# Shaping an antibody against a replication factor C C-terminal domain-containing protein

Target sequence: MQHDQFVTLVKSACEANTLPEALDILKNCEHEDVAEAAQSLTGQFKLAEIEGEQRIYHVSMQENDEGLEEEYVEWIMNVGDDVIKFVAWFFFDMFDMKQKDVYQAAGRTYQQPKRQ

Starting antibody Fv: VH: QVQLVQSGAEVKKPGASVKVSCKGSGYDFKYSTIHWVRQAPGQRLEWIGEILALSGETKYNQKFKGRVTLTVDISASTAYMELSSLRSEDTAVYYCARFVIIIGGRMFTIWGQGTLVTVSS VL: DVVMTQSPLSLPVTPGEPASISCRSSQSLLDSDGNTQLNWYLQKPGQSPQLLIYGVSNRFSGVPDRFSGSGSGTDFTLKISRVEAEDVGVYYCMQSLQYPFTFGQGTKVEIK

Computed backbone of the complex, before any changes:
């Protein structure tokens, strides 16, 4: 994907009003690898609001004592109200892109959490 | 088999810092939520904070805010807890634990073996 | 912070006899989905904690059926129908409804 196509796609996804809407934009984009990655999120990730915060969860399966699989859900990201945080995570996780480059493409300022 | 293996015991002087490691195996550590809990001698378990491995986002018990830093090295499948400005009352066993949500529950399913940190003058 | 209060704090038992541990929370542990976020852990001598019960009454995988949990709102109970030697240790209730997560003082179960 060329840089100008990436910038156009990121801007389009980040103009969504909701996380499901942003995900639909990615699923239906013209870039087959991006659309395929976005479609693979179904069943492996959940988007849910808990205590007023939008969160991304990873779903994994664990076998219980009865030999049945149970869903283990683990909180991996708090996205809040900001669609850009979801889009930046998507490209970081699925395409190994730096989150700051996604924010730049969207015309937004990246505020990296301090890690010390 | 799912496990969390912690670094060994530490002896520190007041005012120093300590960094405890917690290595996960047997599951996809990249998508895990890791919590830290401590237990001073004869005291109850005390929650320190949590870190989301993928995003690096943290939440801290207010009691420790400003002195504790949680980090993750995804490539090493290892979480870290650093506690600064150590005092004698920070002497405790420090645990990491995997936090999961299932139908009907939110809980720590696996705990590390614990790391004794002794702060003495 | 949600305060978790256990009783008794010390519980000497004879093997084969039942045991009962009470836990009370300073506020309801009911979440918006109708689940009550109360867990029980056992810390055996020299070991890290291990999960016994989640969501008040659900046994975690591998936990013997002699352990049972009950309660609602702010008042909860862990029962051991027949205490075995391997059940000695400190039992903790824990709430995972809201930050900071908090534990009870612990109930030390010993063989007398």
């Amino acid at each position: 994907m060329q840089h100008d196509q990436f910038v156009t796609l990121v801007k389009s996804a980040c103009e969504a009003n909701t996380l499901p809407e942003a995900l639909d934009i990615l699923k239906n984009c013209e870039h087959e690898d991006v659309a395929e990655a976005a479609q693979s999120l179904t069943g492996q990730f959940k988007l849910a609001e808990i205590e007023g915060e939008q969160r991304i969860y990873h779903v994994s399966m664990q076998e219980n004592d009865e030999g049945l699989e149970e869903e283990y859900v683990e909180w991996i990201m708090n996205v809040g109200d900001d669609v850009i945080k979801f889009v930046a995570w998507f490209f970081f996780d699925m395409f190994d892109m730096k989150q700051k480059d996604v924010y730049q493409a969207a015309g937004r300022t990246y505020q990296q959490p301090k890690r010390q | 088999q799912v496990q969390l293996v912690q670094s060994g015991a530490e002896v520190k002087k007041p005012g120093a810092s300590v960094k405890v490691s917690c290595k996960g195996s047997g599951y996809d550590f990249k998508y895990s939520t890791i919590h830290w809990v401590r237990q001073a001698p004869g005291q109850r378990l005390e929650w320190i904070g949590e870190i989301l491995a993928l995003s690096g986002e943290t939440k801290y018990n207010q009691k420790f805010k400003g002195r504790v830093t949680l980090t993750v090295d995804i490539s090493a499948s290892t979480a870290y807890m650093e506690l600064s400005s150590l005092r004698s009352e920070d002497t405790a066993v420090y645990y990491c634990a995997r936090f999961v949500i299932i139908i009907g529950g939110r809980m720590f399913t696996i705990w590390g073996q614990g790391t004794l940190v002794t702060v003495s003058s | 912070d949600v305060v978790m209060t256990q009783s008794p704090l010390s519980l000497p038992v004879t093997p084969g006899e039942p045991a009962s541990i009470s836990c009370r929370s300073s506020q309801s542990l009911l979440d918006s989905d109708g689940n009550t976020q109360l867990n029980w852990y056992l810390q055996k001598p020299g070991q890290s904690p291990q999960l016994l019960i989640y969501g008040v009454s659900n046994r975690f995988s591998g936990v013997p059926d002699r352990f049972s949990g009950s309660g609602s709102g702010t008042d909860f109970t862990l029962k051991i129908s027949r205490v075995e030697a391997e059940d000695v240790g400190v039992y903790y209730c824990m709430q995972s409804l809201q930050y900071p997560f908090t534990f009870g003082q612990g109930t030390k179960v010993e063989i007398k």

The site on this replication factor C C-terminal domain-containing protein centres on a strand running through Y72, V73, E74, W75 and I76, with nearby strand residues F45 and H58 and a helix bearing K85 and W89. H: and L: mark the antibody's heavy and light chains, each numbered sequentially; unprefixed residues are the target's. All structures and binding outcomes here are predicted, not measured.

## Round 1

In CDR-H1, H:Y31 lies against F45, H58, I76 and D93, hydrogen-bonding to D93. Is the H:Y31->F variant predicted to be a stronger or weaker binder than the start?

Result: Weaker, so the start remains the current lead. The variant has no reliable placement, but losing the hydroxyl that bonds to D93 is a plausible cause.

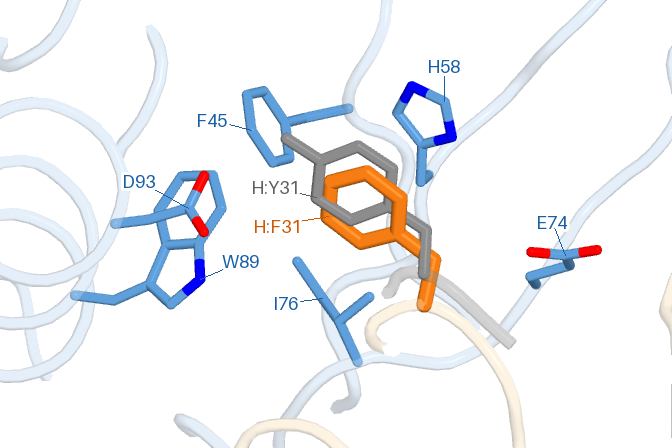
H:Y31->F, with the old side chain gray, the new one orange, and target residues including F45, H58 and D93 blue. These views use one predicted model apiece and draw its polar contacts as dashes; a bond that most other predictions lack is treated as absent in the text.

## Round 2

H:G105, in CDR-H3, has no consistent target contact. Does H:G105->A retain, exceed or fall short of the current lead's predicted binding?

Result: It exceeds it and is carried forward. Alanine makes no lasting contact either, so any benefit may be indirect, perhaps a less flexible loop.

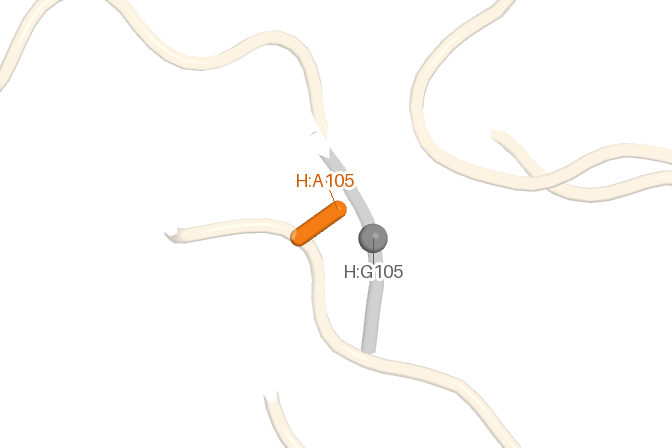
H:G105->A, with no target residue near enough to draw.

## Round 3

H:T33 hydrogen-bonds to the W75 backbone, H:I101 touches Y57 and pairs backbones with V73, and L:F60 grazes Y72. What does H:T33->H + H:I101->P + L:F60->W do to predicted affinity?

Result: It lowers it sharply, leaving no dependable pose. Proline lacks an amide hydrogen and may break the pairing with V73, though its effect is not isolated.

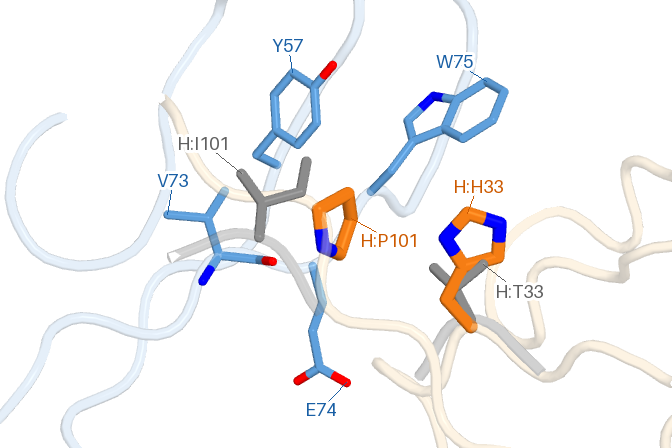
H:I101->P + H:T33->H overlaid on the earlier pose, beside Y57, V73, E74 and W75.

## Round 4

With H:A105 in place, H:Y31 still meets F45, H58 and I76 and bonds to D93. How does H:Y31->F affect the computed favourability of binding?

Result: It goes down. Phenylalanine keeps H58 and I76 but loses F45 and the D93 bond, apparently gaining nothing in exchange.

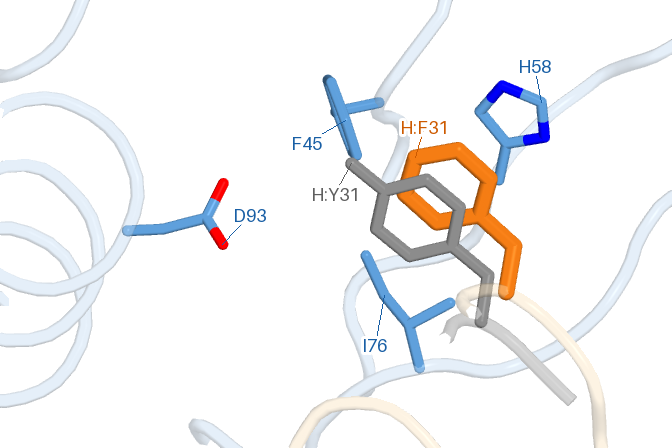
H:Y31->F beside F45, H58, I76 and D93.

## Round 5

H:Y31 bonds to D93 and H:T33 to the W75 backbone, while H:L54 in CDR-H2 touches I76. Is H:Y31->F + H:T33->D + H:L54->F predicted to give a stronger or weaker binder?

Result: Much stronger, and it becomes the current lead. H:F31 contacts F45, H58, I76 and W89; H:F54 reaches I76, M77, K85, F86 and W89; and the H:D33 backbone bonds to E74. Nearby, H:K30 gains W89 and H:S55 pairs backbones with I76, while H:E57 loses its K85 salt bridge and approaches E53. The two rings probably fill the hydrophobic surface between strand and helix together, but no single substitution can be credited.

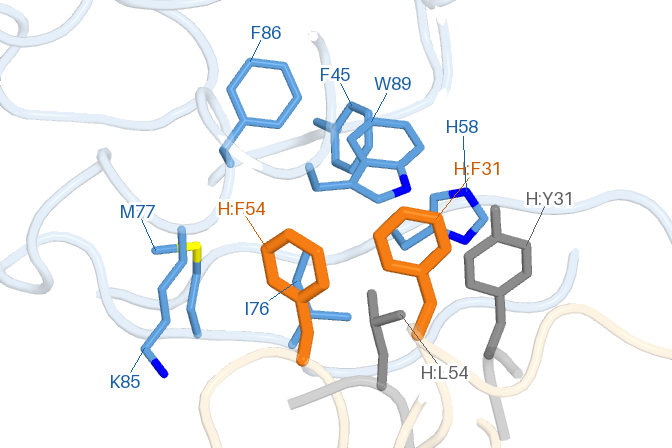
H:Y31->F + H:L54->F among F45, H58, I76, F86 and W89.

## Round 6

H:E57 bonds to N78 near acidic E53 and D81, H:R106 forms a salt bridge with E51, and L:V56 has no regular contact. Does H:E57->Y + H:R106->S + L:V56->A match, exceed or fall short of the current lead's predicted binding?

Result: It falls far short, and its placement is uncertain. Removing the E51 salt bridge may contribute.

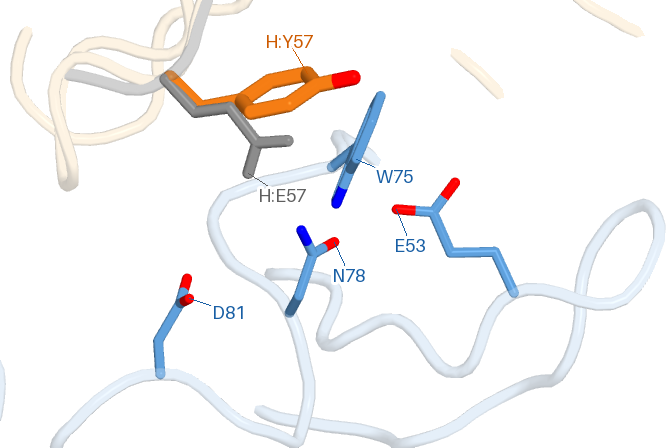
H:E57->Y overlaid on the earlier pose, near E53, W75, N78 and D81.

## Round 7

H:E57, in CDR-H2, still sits by N78, E53 and D81, while H:I103 makes no steady contact. What does H:E57->Y + H:I103->L do to predicted affinity?

Result: It raises it, and both substitutions are kept. H:Y57 rests on W75, framework H:K19 gains Q116, and H:L103 remains unengaged. Trading charge repulsion for aromatic packing is a likely reason, although the leucine could help indirectly.

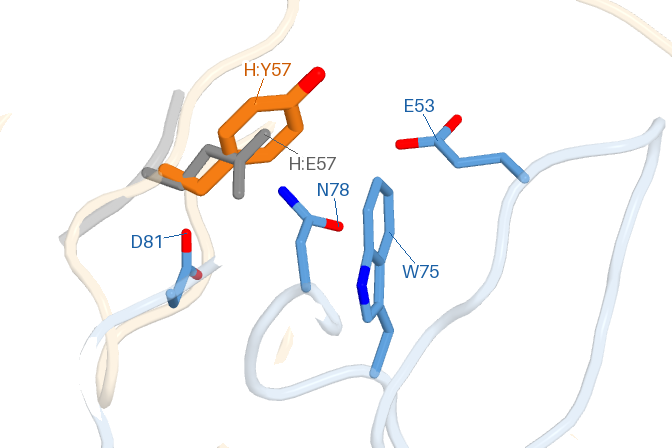
H:E57->Y beside E53, W75, N78 and D81.

## Round 8

H:Y57 now lies against W75. How does H:Y57->Q affect the computed favourability of binding?

Result: It goes down. Glutamine bonds to N78 but gives up W75. Since both residues are neutral, the ring seems to offer more than mere removal of a charge.

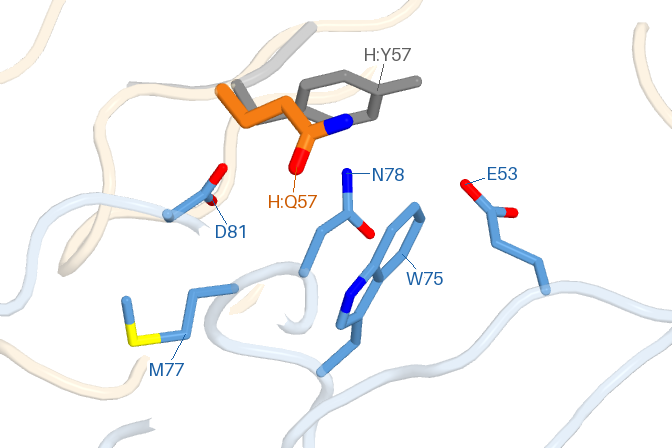
H:Y57->Q near W75, M77 and N78.

## Round 9

H:F31 contacts F45, H58, I76 and W89, and H:G56 brushes K85. Is the H:F31->L + H:G56->W variant predicted to be a stronger or weaker binder?

Result: Much weaker. Leucine loses F45, tryptophan reaches Y110, Q111 and Q112, and the H:D33 bond to E74 and H:E50 contact with W75 disappear. Poorer filling at H:31 or added bulk at H:56 could be responsible.

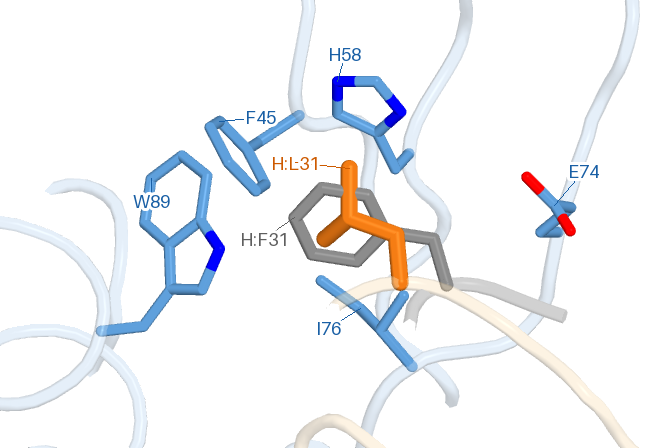
H:F31->L among F45, H58, I76 and W89.

## Round 10

H:F31 reaches W89, the H:D33 backbone bonds to E74, and H:Y57 touches W75. Does H:F31->Y + H:D33->T + H:Y57->E retain, exceed or fall short of the current lead's predicted binding?

Result: It falls far short. The pose shifts and the original links to D93, the W75 backbone, N78 and K85 return, but H:30 and H:31 lose W89, and H:50 and H:57 lose W75. That packing appears to outweigh the polar bonds, and keeping H:F54 does not compensate.

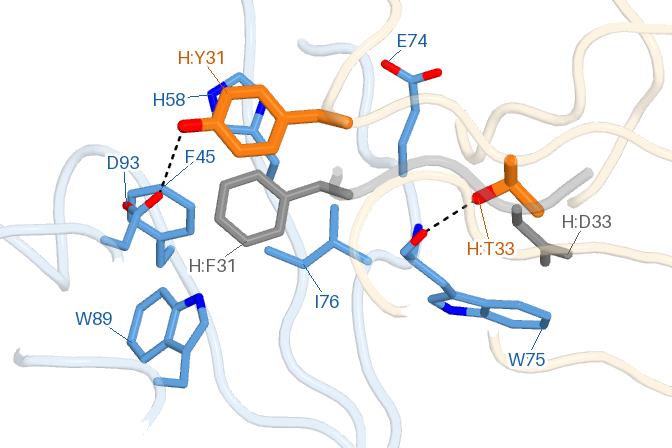
H:F31->Y + H:D33->T near E74, W75, W89 and D93.

## Round 11

H:D33 bonds to E74 through its backbone, and framework L:Y54 skims E70. What does H:D33->P + L:Y54->F do to predicted affinity?

Result: It lowers it greatly, with no trustworthy pose. Proline may disrupt the backbone bond, though the light-chain substitution cannot be excluded.

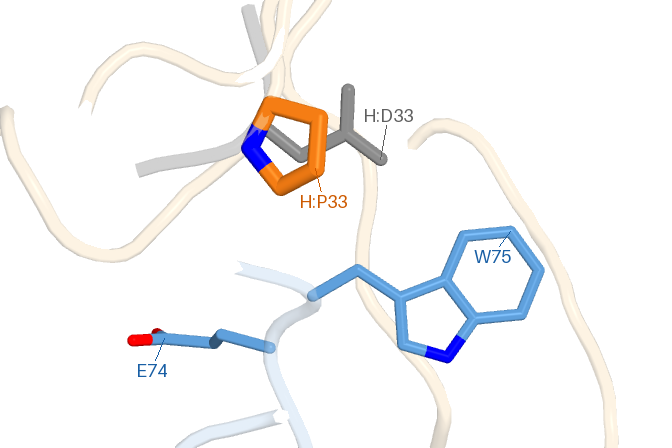
H:D33->P beside E74 and W75.

## Round 12

H:S32 grazes E74, H:R98 lies on Y72 and salt-bridges E74, and L:S61 touches N64 and bonds to the D65 backbone. How does H:S32->R + H:R98->L + L:S61->N affect the computed favourability of binding?

Result: It drops steeply, and the new contacts are uncertain. Leucine cannot keep the salt bridge, and an arginine at H:32 may be poorly placed to replace it.

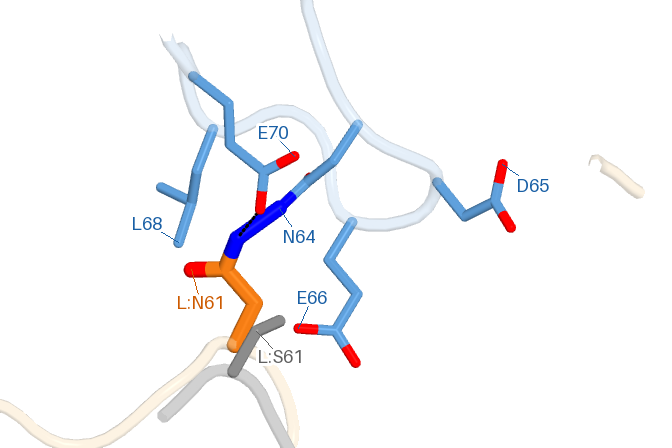
L:S61->N near N64, D65 and E66.

## Round 13

H:S55 hydrogen-bonds to the I76 backbone through both side chain and backbone, and also engages M77 and K85; H:F99 just reaches E74. Is H:S55->D + H:F99->G predicted to give a stronger or weaker binder?

Result: Much weaker, with no settled pose. Aspartate lacks serine's hydroxyl donor and glycine may loosen CDR-H3; either could explain the loss.

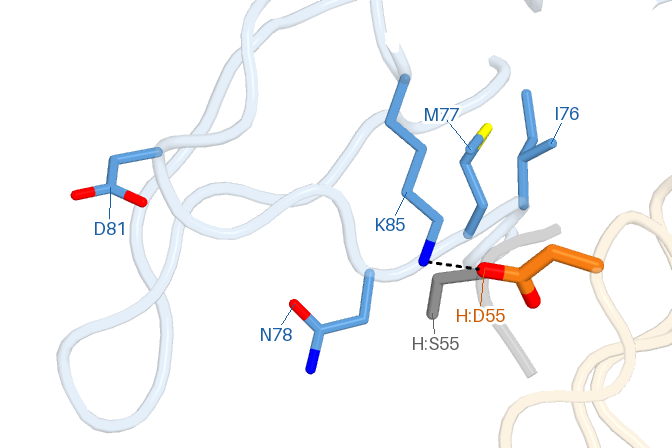
H:S55->D near I76, M77, D81 and K85.

## Round 14

H:D28 has no stable contact, H:G56 brushes K85, and H:Y57 rests on W75. Does H:D28->E + H:G56->D + H:Y57->E match, exceed or fall short of the current lead's predicted binding?

Result: It falls far short, even though H:D56 salt-bridges K85, H:E57 bonds to N78 and H:E28 grazes H58. Losing the ring and adding negative charge near an acidic patch probably cost more than these contacts return.

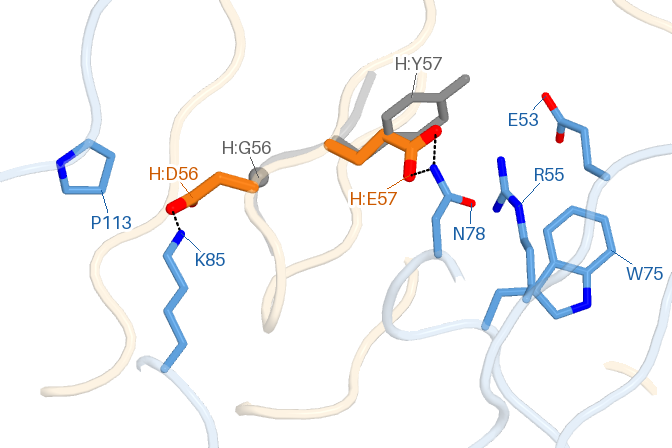
H:Y57->E + H:G56->D near E53, W75, N78 and K85.

## Round 15

H:F31 sits among F45, H58, I76 and W89, H:I102 touches Y72, and L:Y99 skims R55 and W75. What does H:F31->Y + H:I102->L + L:Y99->F do to predicted affinity?

Result: It lowers it sharply. H:Y31 keeps those neighbours without bonding to D93, H:L102 adds E70, and L:F99 meets I50, E51, R55 and W75. Meanwhile H:D33 loses its E74 bond and H:E50 loses W75. Those losses or an unpaired hydroxyl may matter, but the contacts give no clear explanation.

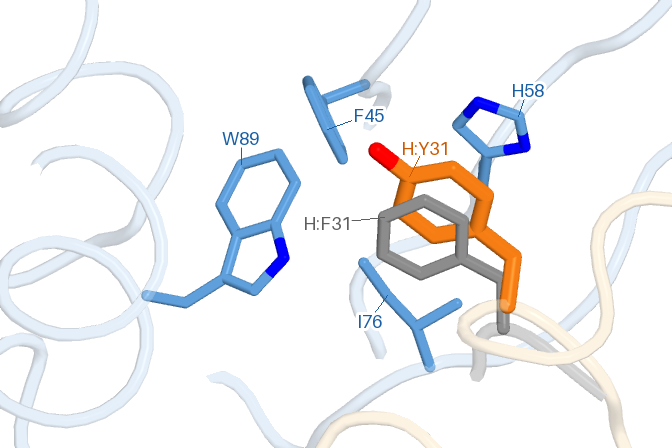
H:F31->Y among F45, H58, I76 and W89.

## Round 16

H:F31 occupies the patch around F45 and W89, and H:S55 grips the I76 backbone. How does H:F31->I + H:S55->T affect the computed favourability of binding?

Result: It goes far down, without a reliable pose. Both replacements branch next to the backbone and may fit poorly where a flat ring and a small serine sit.

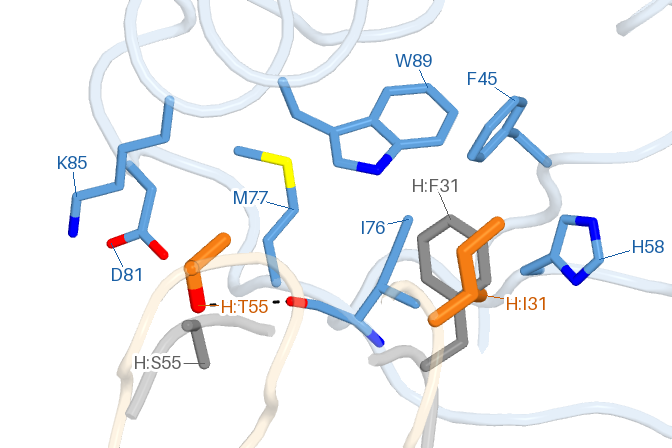
H:F31->I + H:S55->T near F45, I76, M77 and W89.

## Round 17

H:S55 bonds to I76, H:Y57 touches W75, and H:R98 engages Y72 and E74. Is the H:S55->W + H:Y57->Q + H:R98->Y variant predicted to be a stronger or weaker binder?

Result: Much weaker, and it cannot be placed with confidence. Glutamine is already unfavourable alone; crowding at H:55 and losing the E74 salt bridge probably add to the damage.

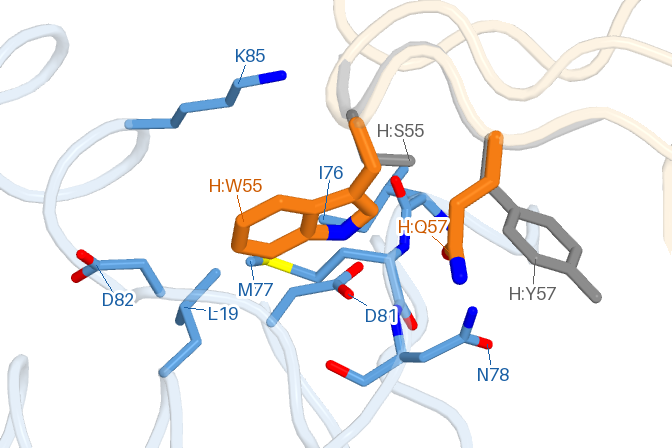
H:S55->W + H:Y57->Q overlaid on the earlier pose, near I76, M77, N78 and K85.

## What this target wants

The best design is the Round 7 variant, predicted to bind far better than the start, with a confidently modelled interface. It carries H:Y31->F + H:T33->D + H:L54->F + H:E57->Y + H:I103->L + H:G105->A.

Final sequence: VH: QVQLVQSGAEVKKPGASVKVSCKGSGYDFKFSDIHWVRQAPGQRLEWIGEILAFSGYTKYNQKFKGRVTLTVDISASTAYMELSSLRSEDTAVYYCARFVIILGARMFTIWGQGTLVTVSS VL: DVVMTQSPLSLPVTPGEPASISCRSSQSLLDSDGNTQLNWYLQKPGQSPQLLIYGVSNRFSGVPDRFSGSGSGTDFTLKISRVEAEDVGVYYCMQSLQYPFTFGQGTKVEIK

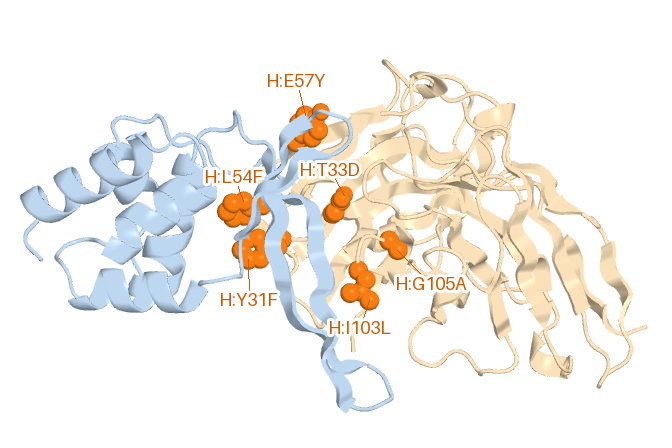
The final complex, with the target pale blue, the binder pale orange, and side chains that differ from the start as orange spheres.

The predictions favour aromatic packing: H:F31 and H:F54 around I76 and W89, and H:Y57 on W75. Context matters at H:31, where phenylalanine loses to tyrosine as a lone substitution but succeeds alongside H:D33 and H:F54. Alanine is preferred to glycine at H:105 despite making no steady contact.

They also favour keeping the hold on the central strand: backbone bonds from H:D33 and H:I101, a small hydroxyl side chain at H:55, positive H:R98 against E74, and hydrophobic H:V100 and H:I102 on Y72. L:S61 adds a peripheral bond to D65.

The substitutions to avoid, judging mostly from combined changes, are proline at H:33 or H:101, aliphatic residues at H:31, bulky or acidic residues at H:55 and H:56, glutamine or glutamate at H:57, and uncharged replacements for H:R98.